The binder covered one face of a bacterial cation transporter domain: a partly hydrophobic helix, a histidine- and cysteine-bearing loop leading into it, and a neighboring loop with a phenylalanine. The binder was an antibody Fv, with its heavy chain (HC) and light chain (LC) each numbered sequentially.

Target: MNTATFKVEGMHCNGCAQIVRSLLEKKTGVRAAHVSFTDGATRILHDPESITEDQLAEAIEKAGYHVVEKA

Starting binder: VH: EVQLEESGPELVKPGASVKISCKASGYTNTGDIYNWLRQKPGQGLEWIGWVFDGLTNLNEKFKDKATLTADTSSSIVYMHLSSLTSDDNAVYFCTRNDKKSALKYWGEGTLLTVSS VL: DILMTQTPLSLPVSLGDQASISCRSSQSLLISSGDDVLEWYLQKPGQSPTLLIYKASNRASGVPDRFSGSGSGTDFTLKISRVEAEDLGVYYCFQAFSTTYTFGAGTKLEVK

Predicted complex (target, then binder):
Amino acid sequence: MNTATFKVEGMHCNGCAQIVRSLLEKKTGVRAAHVSFTDGATRILHDPESITEDQLAEAIEKAGYHVVEKA
Amino acid sequence: EVQLEESGPELVKPGASVKISCKASGYTNTGDIYNWLRQKPGQGLEWIGWVFDGLTNLNEKFKDKATLTADTSSSIVYMHLSSLTSDDNAVYFCTRNDKKSALKYWGEGTLLTVSS
Amino acid sequence: DILMTQTPLSLPVSLGDQASISCRSSQSLLISSGDDVLEWYLQKPGQSPTLLIYKASNRASGVPDRFSGSGSGTDFTLKISRVEAEDLGVYYCFQAFSTTYTFGAGTKLEVK
């Protein structure tokens, strides 16, 4: 299990953070996600053999948000 | 062009329940969030809650009144209102976000009339 | 819940006047990006509301440049430089910053 850390932009409402969390937690290999609405800090506990950081970032982008930086 | 089509006006008796629908047409995105709002006659706007797939968030004021659901495959969202009284007389709007704002797209509203 | 206080509640104008509407929130709506999660809506008589301003100061697509939004944190202002007949209606400020979204009570812009 690894922790991926991102900064996410494009969250225009409080509900956006819950949506991003839900979409990530539905992915195979994701144990848990924490998404901060106010600063965009996103931390994901995942199995890197099941899902990579690039795939996690792609899922966020596909939902209409933007990954600004990786940790 | 995104359009939201709400179900038509409802006339119901006190104590009944109603299910209002909102069907989206045009393009959709994975992260689309639908909101329900109400506007009583001559009054302002109130937010009821939002729904995304199986996830909901309700205004505490409506926790015992409204239930929000979605059929993601058909792009239809629903609001079930229970134990209706004349206090529930209002126009009910559905909305959907865009990438920049919470309530970009609006339905035409569903008039609910609860009469004795 | 975040209380949104609009003033005035009624704003009678002559066409061509400048109009100014205030919205105060009981908590800061500012996020770390520097954006304020504050929107302005116009509801014309008999119609659904339409988005005018998002993130406190950005005009939505198709909104005339006579509309401008300003302010940050807890104090926000909507200005209309020259009111036209099509601008009449009720203006609402709206926040989606907290888990419970709230509107101001509305400001009715009407002809004197």

All structures and binding outcomes here were predicted from modeled complexes, not measured.

At the start, HC lay against the target helix from G15 to K26 and reached target H12 with CDR-H3. LC met target C13 to G15 and F37 to D39. Each mutant was built on, and compared with, the best design so far, called the baseline.

## Mutant 1

With HC F52Y + HC L55D + LC Y101V, binding was predicted to be far poorer. HC F52 had rested on target I19 and L23, HC L55 had touched target Q18, and LC Y101 had hydrogen-bonded to the target G15 backbone. No reliable complex emerged, so the swap responsible could not be identified.

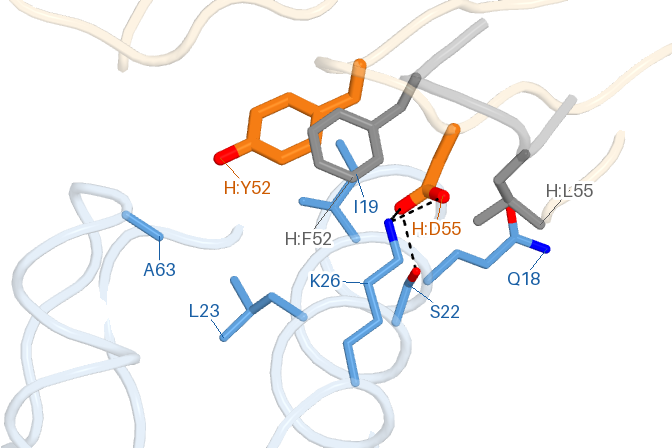
HC F52Y + HC L55D near target Q18, I19 and L23, with old side chains gray, new ones orange and target residues blue. Each close-up shows one of several predicted models, with close polar atoms joined by dashes; the text goes by what most predictions agree on, which may be fewer bonds.

## Mutant 2

HC S101N + LC S32D + LC T99I presumably made the binder inferior to the baseline. LC D32 kept a backbone hydrogen bond with target T38 but lost the serine's additional bond and sat near target D39, where like charges may have repelled. HC positions 97 and 101 both lost hold of target H12, while LC I99 only grazed the target.

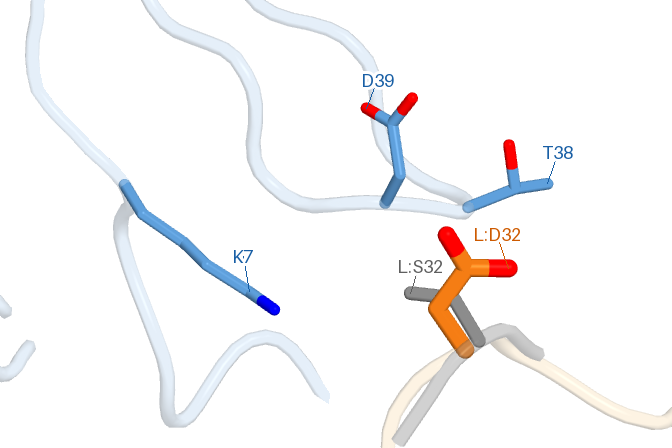
LC S32D beside target T38 and D39.

## Mutant 3

For HC L55S + LC S32A + LC T99D, the model expected binding to fall. HC S55 gained a hydrogen bond to target Q18, but LC A32, lacking a hydroxyl, gave up one to target T38. LC D99 remained peripheral. Some HC packing also shifted away from target C16, I19 and L23, so the new polar contact apparently did not cover the losses.

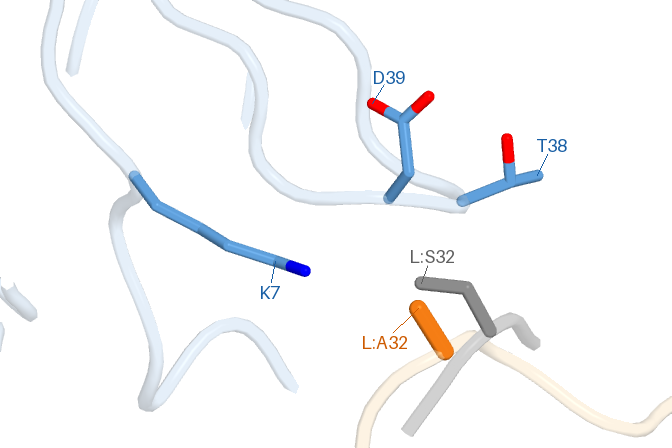
LC S32A beside target T38 and D39.

## Mutant 4

Calculations indicated that HC T30Q + HC A102F + LC S32R strongly disfavored complex formation. HC T30 had touched target L23, HC A102 had skimmed target H12 and C13, and LC S32 had bonded to target T38. All three replacements were larger, so crowding was plausible, but the modeled complex was too uncertain to show it.

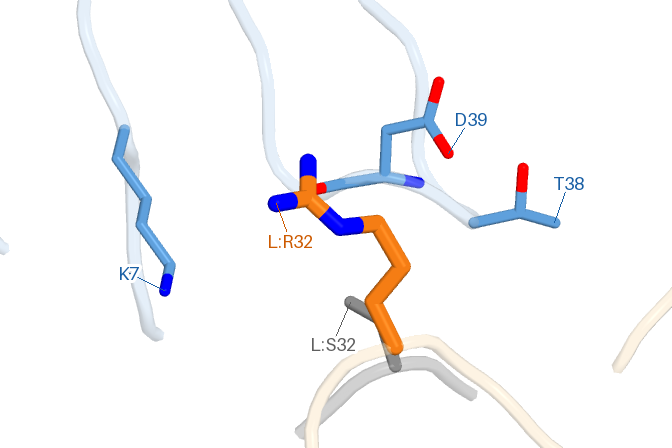
LC S32R near target T38 and D39.

## Mutant 5

The HC F52M + HC S101A variant was expected to bind far less tightly than the baseline. Methionine kept the contact with target I19 but not L23, perhaps covering the helix less well than a ring. HC A101 lost the backbone hydrogen bond to target H12, and LC F97 slipped off target F37.

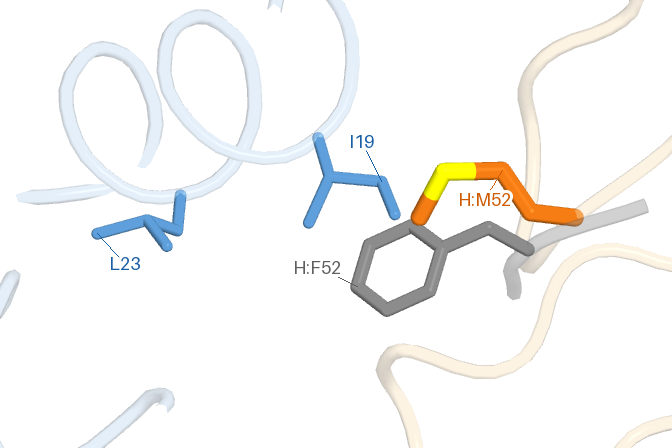
HC F52M with target I19 and L23.

## Mutant 6

The sequence containing HC T30S + HC I33T + LC Y101F bound much more loosely in the prediction, which gave no dependable pose. The HC swaps trimmed side chains that had touched target L23, C16 and I19, and the LC swap removed the hydroxyl that presumably bonded to target G15. Their separate costs were unknown.

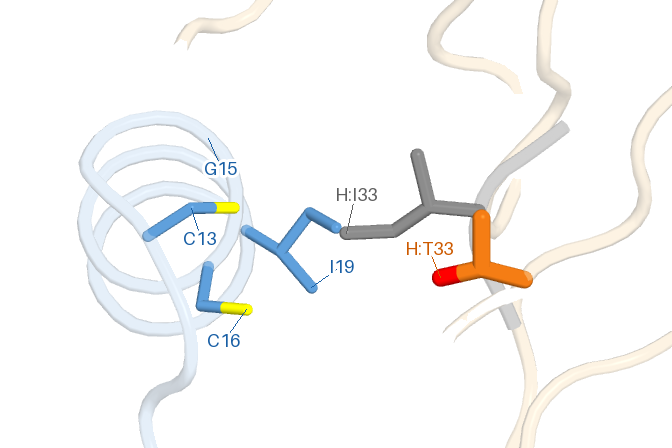
HC I33T near target C16 and I19.

## Mutant 7

With LC A96I + LC F97W, binding was likely to be much poorer. Both positions kept their backbone bonds to target N14, but LC W97 lost contact with target F37. Despite new contacts elsewhere, HC lost packing against target C16 and L23 and the salt bridge from HC D53 to target K26. The added bulk may have tilted the whole binder. The starting design remained the baseline.

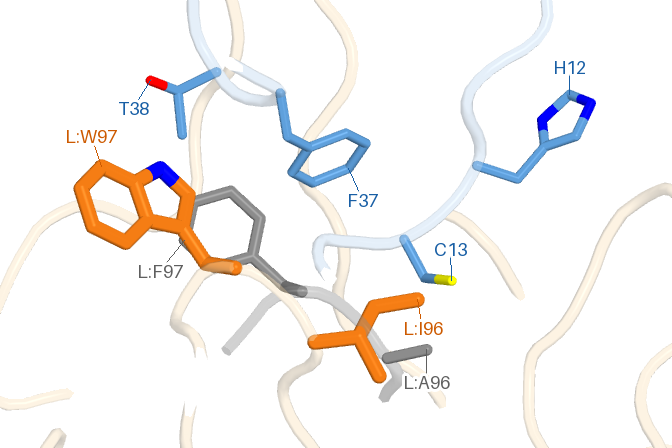
LC A96I + LC F97W near target C13, F37 and T38.

## Mutant 8

In predicted binding, HC G31T + HC G54D + LC V37I made the binder superior to the baseline. HC T31 hydrogen-bonded to the target A63 backbone, and HC D54 formed a salt bridge with target K26 where glycine had made no lasting contact. LC I37, one carbon larger than valine, reached target H12 as well as F37. These gains apparently outweighed lost contacts with target C16 and Q18 and the HC S101 bond to target H12. All three swaps entered the baseline.

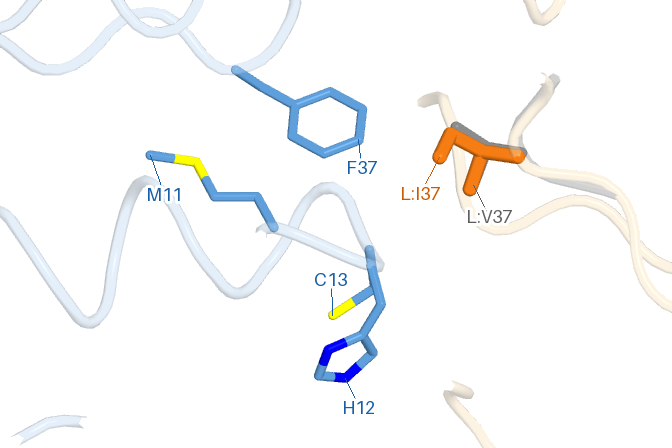
LC V37I with target H12 and F37.

## Mutant 9

For HC F52Y + HC N97S, the model expected binding to rise. The contacts did not explain this: tyrosine kept target I19 but lost L23, and serine merely brushed target H12, against which asparagine had packed. Both swaps were carried forward. HC F52Y, also present in mutant 1, was evidently acceptable in this setting.

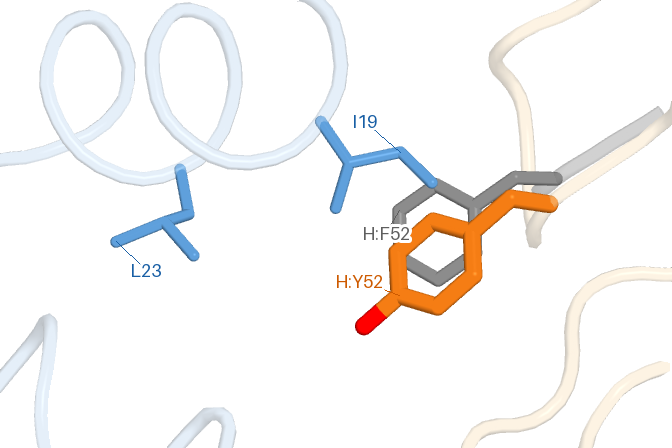
HC F52Y with target I19 and L23.

## Mutant 10

Calculations indicated that HC T30P + HC L55I + HC K99G favored complex formation. HC I55 stayed on target I19 and S22 but left Q18, and HC position 30 had no stable contact before or after. HC G99 kept its backbone bond to target H12, which needed no side chain. HC Y52 now reached target L23, and HC S97 bonded to target H12 as the HC D98 backbone let go. Small loop adjustments may have improved the fit, and this mutant became the baseline.

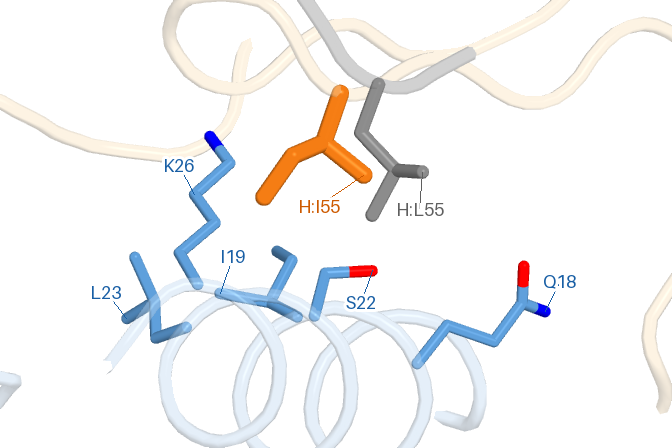
HC L55I with target Q18, I19 and S22.

## Mutant 11

The HC K100R + LC I31L variant was predicted to bind about as well as the baseline. Both swaps conserved side-chain chemistry: leucine covered target F37 and T38 as isoleucine had, and arginine, like lysine, scarcely met target H12. Neither was retained.

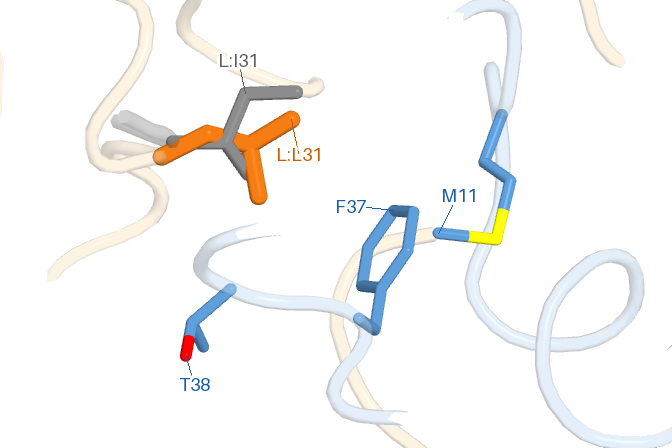
LC I31L with target F37 and T38.

## Mutant 12

The sequence containing HC I55N + HC G99L + HC K100Q was modeled as binding more loosely. HC N55 traded packing on target I19 and S22 for hydrogen bonds to target Q18 and S22. HC L99 kept its backbone bond and HC Q100 stayed marginal, but HC Y52 left target L23 and HC S97 lost its bond to target H12. As in mutant 3, a polar residue at HC 55 accompanied a decline, suggesting a preference for hydrophobic packing there.

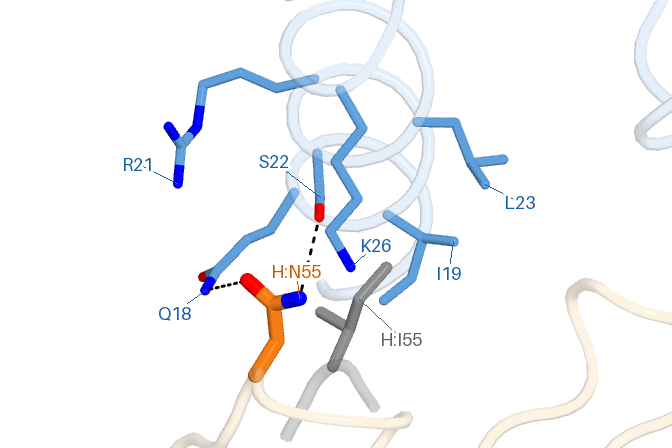
HC I55N with target Q18, I19 and S22.

## Mutant 13

With HC S97Y + LC I31Q + LC S32G, binding was likely to be poorer. HC Y97 exchanged the hydrogen bond to target H12 for packing on target C13 and C16. LC Q31 added bonds to the backbone of target M11 and F37, while LC G32 lost the serine's extra bond to target T38 and its contact with D39. Although LC K55 picked up target H12, HC G99 released it and HC I55 left target I19. The new contacts seemingly did not compensate.

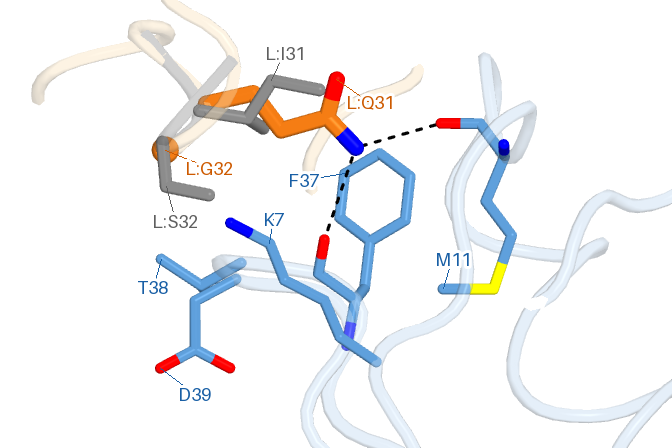
LC I31Q + LC S32G near target M11, F37, T38 and D39.

## Mutant 14

HC L58Y + LC A96S presumably left the binder on par with the baseline. HC position 58 stayed clear of the target, and LC S96, still small, preserved the contacts with target C13 and N14. Target L23 passed from HC Y52 to HC I55. The baseline was unchanged.

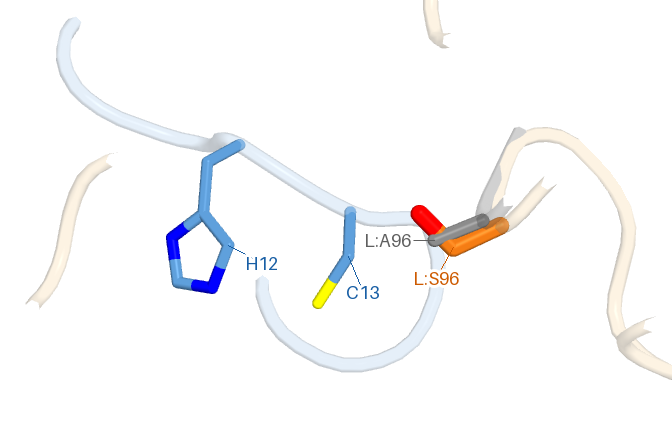
LC A96S near target H12 and C13.

## Mutant 15

For HC L58Y + LC A96S + LC T99E, the model expected binding to hold. This added one swap to mutant 14, and the glutamate only skirted target N14 and Q18, consistent with its lack of effect. None of the three was kept.

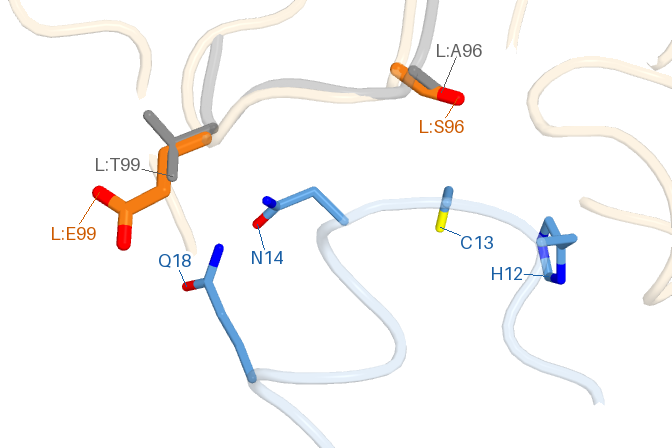
LC A96S + LC T99E near target C13, N14 and Q18.

## Mutant 16

Calculations indicated that LC A56G + LC T99E was neutral toward complex formation. LC position 56 had no lasting target contact, and LC position 99 again just grazed target N14, so neither had much to gain or lose. Both swaps were dropped.

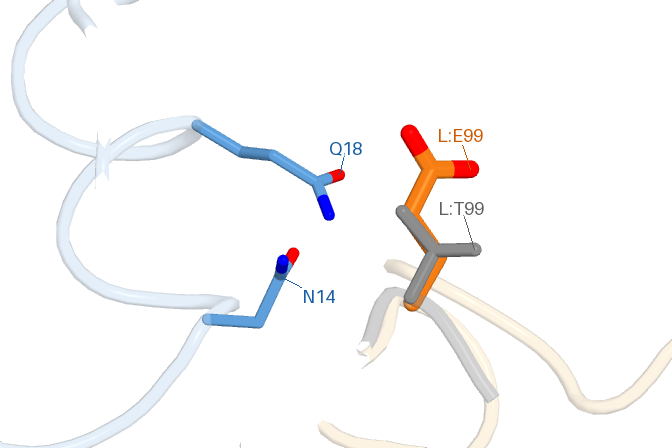
LC T99E near target N14 and Q18.

## What the target favored

The best design was mutant 10, with a confidently modeled interface and far better predicted binding than the start. It carried HC T30P + G31T + F52Y + G54D + L55I + N97S + K99G, together with LC V37I.

Its sequence: VH: EVQLEESGPELVKPGASVKISCKASGYTNPTDIYNWLRQKPGQGLEWIGWVYDDITNLNEKFKDKATLTADTSSSIVYMHLSSLTSDDNAVYFCTRSDGKSALKYWGEGTLLTVSS VL: DILMTQTPLSLPVSLGDQASISCRSSQSLLISSGDDILEWYLQKPGQSPTLLIYKASNRASGVPDRFSGSGSGTDFTLKISRVEAEDLGVYYCFQAFSTTYTFGAGTKLEVK

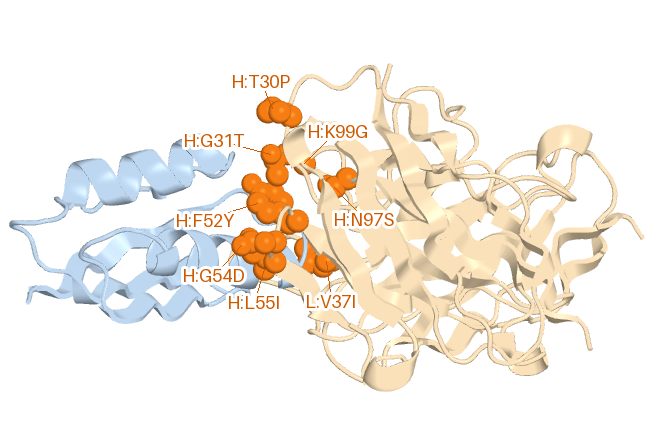
The whole final complex, with the target pale blue, the binder pale orange and side chains changed from the start as orange spheres.

Because swaps came in groups, most single-position preferences were inferences. On the target helix, the predictions favored hydrophobic cover around I19 and L23, supplied by aromatics at HC 50 and 52 and aliphatic side chains at HC 33 and 55, with an aspartate at HC 54 facing target K26. Target H12 was best served by a small hydrogen-bonding residue at HC 97, the backbone of HC 99 and isoleucine at LC 37.

Against target C13 to G15, the predictions favored a small residue at LC 96, backbone bonds from LC 96 and 97, and tyrosine at LC 101. Target F37 to D39 suited isoleucine or leucine at LC 31, phenylalanine at LC 97 and serine at LC 32, which was never replaced without a predicted decline. The changes to avoid were added bulk at LC 96 and 97 together, negative charge beside target D39, and polar substitutes for hydrophobic packing on the helix.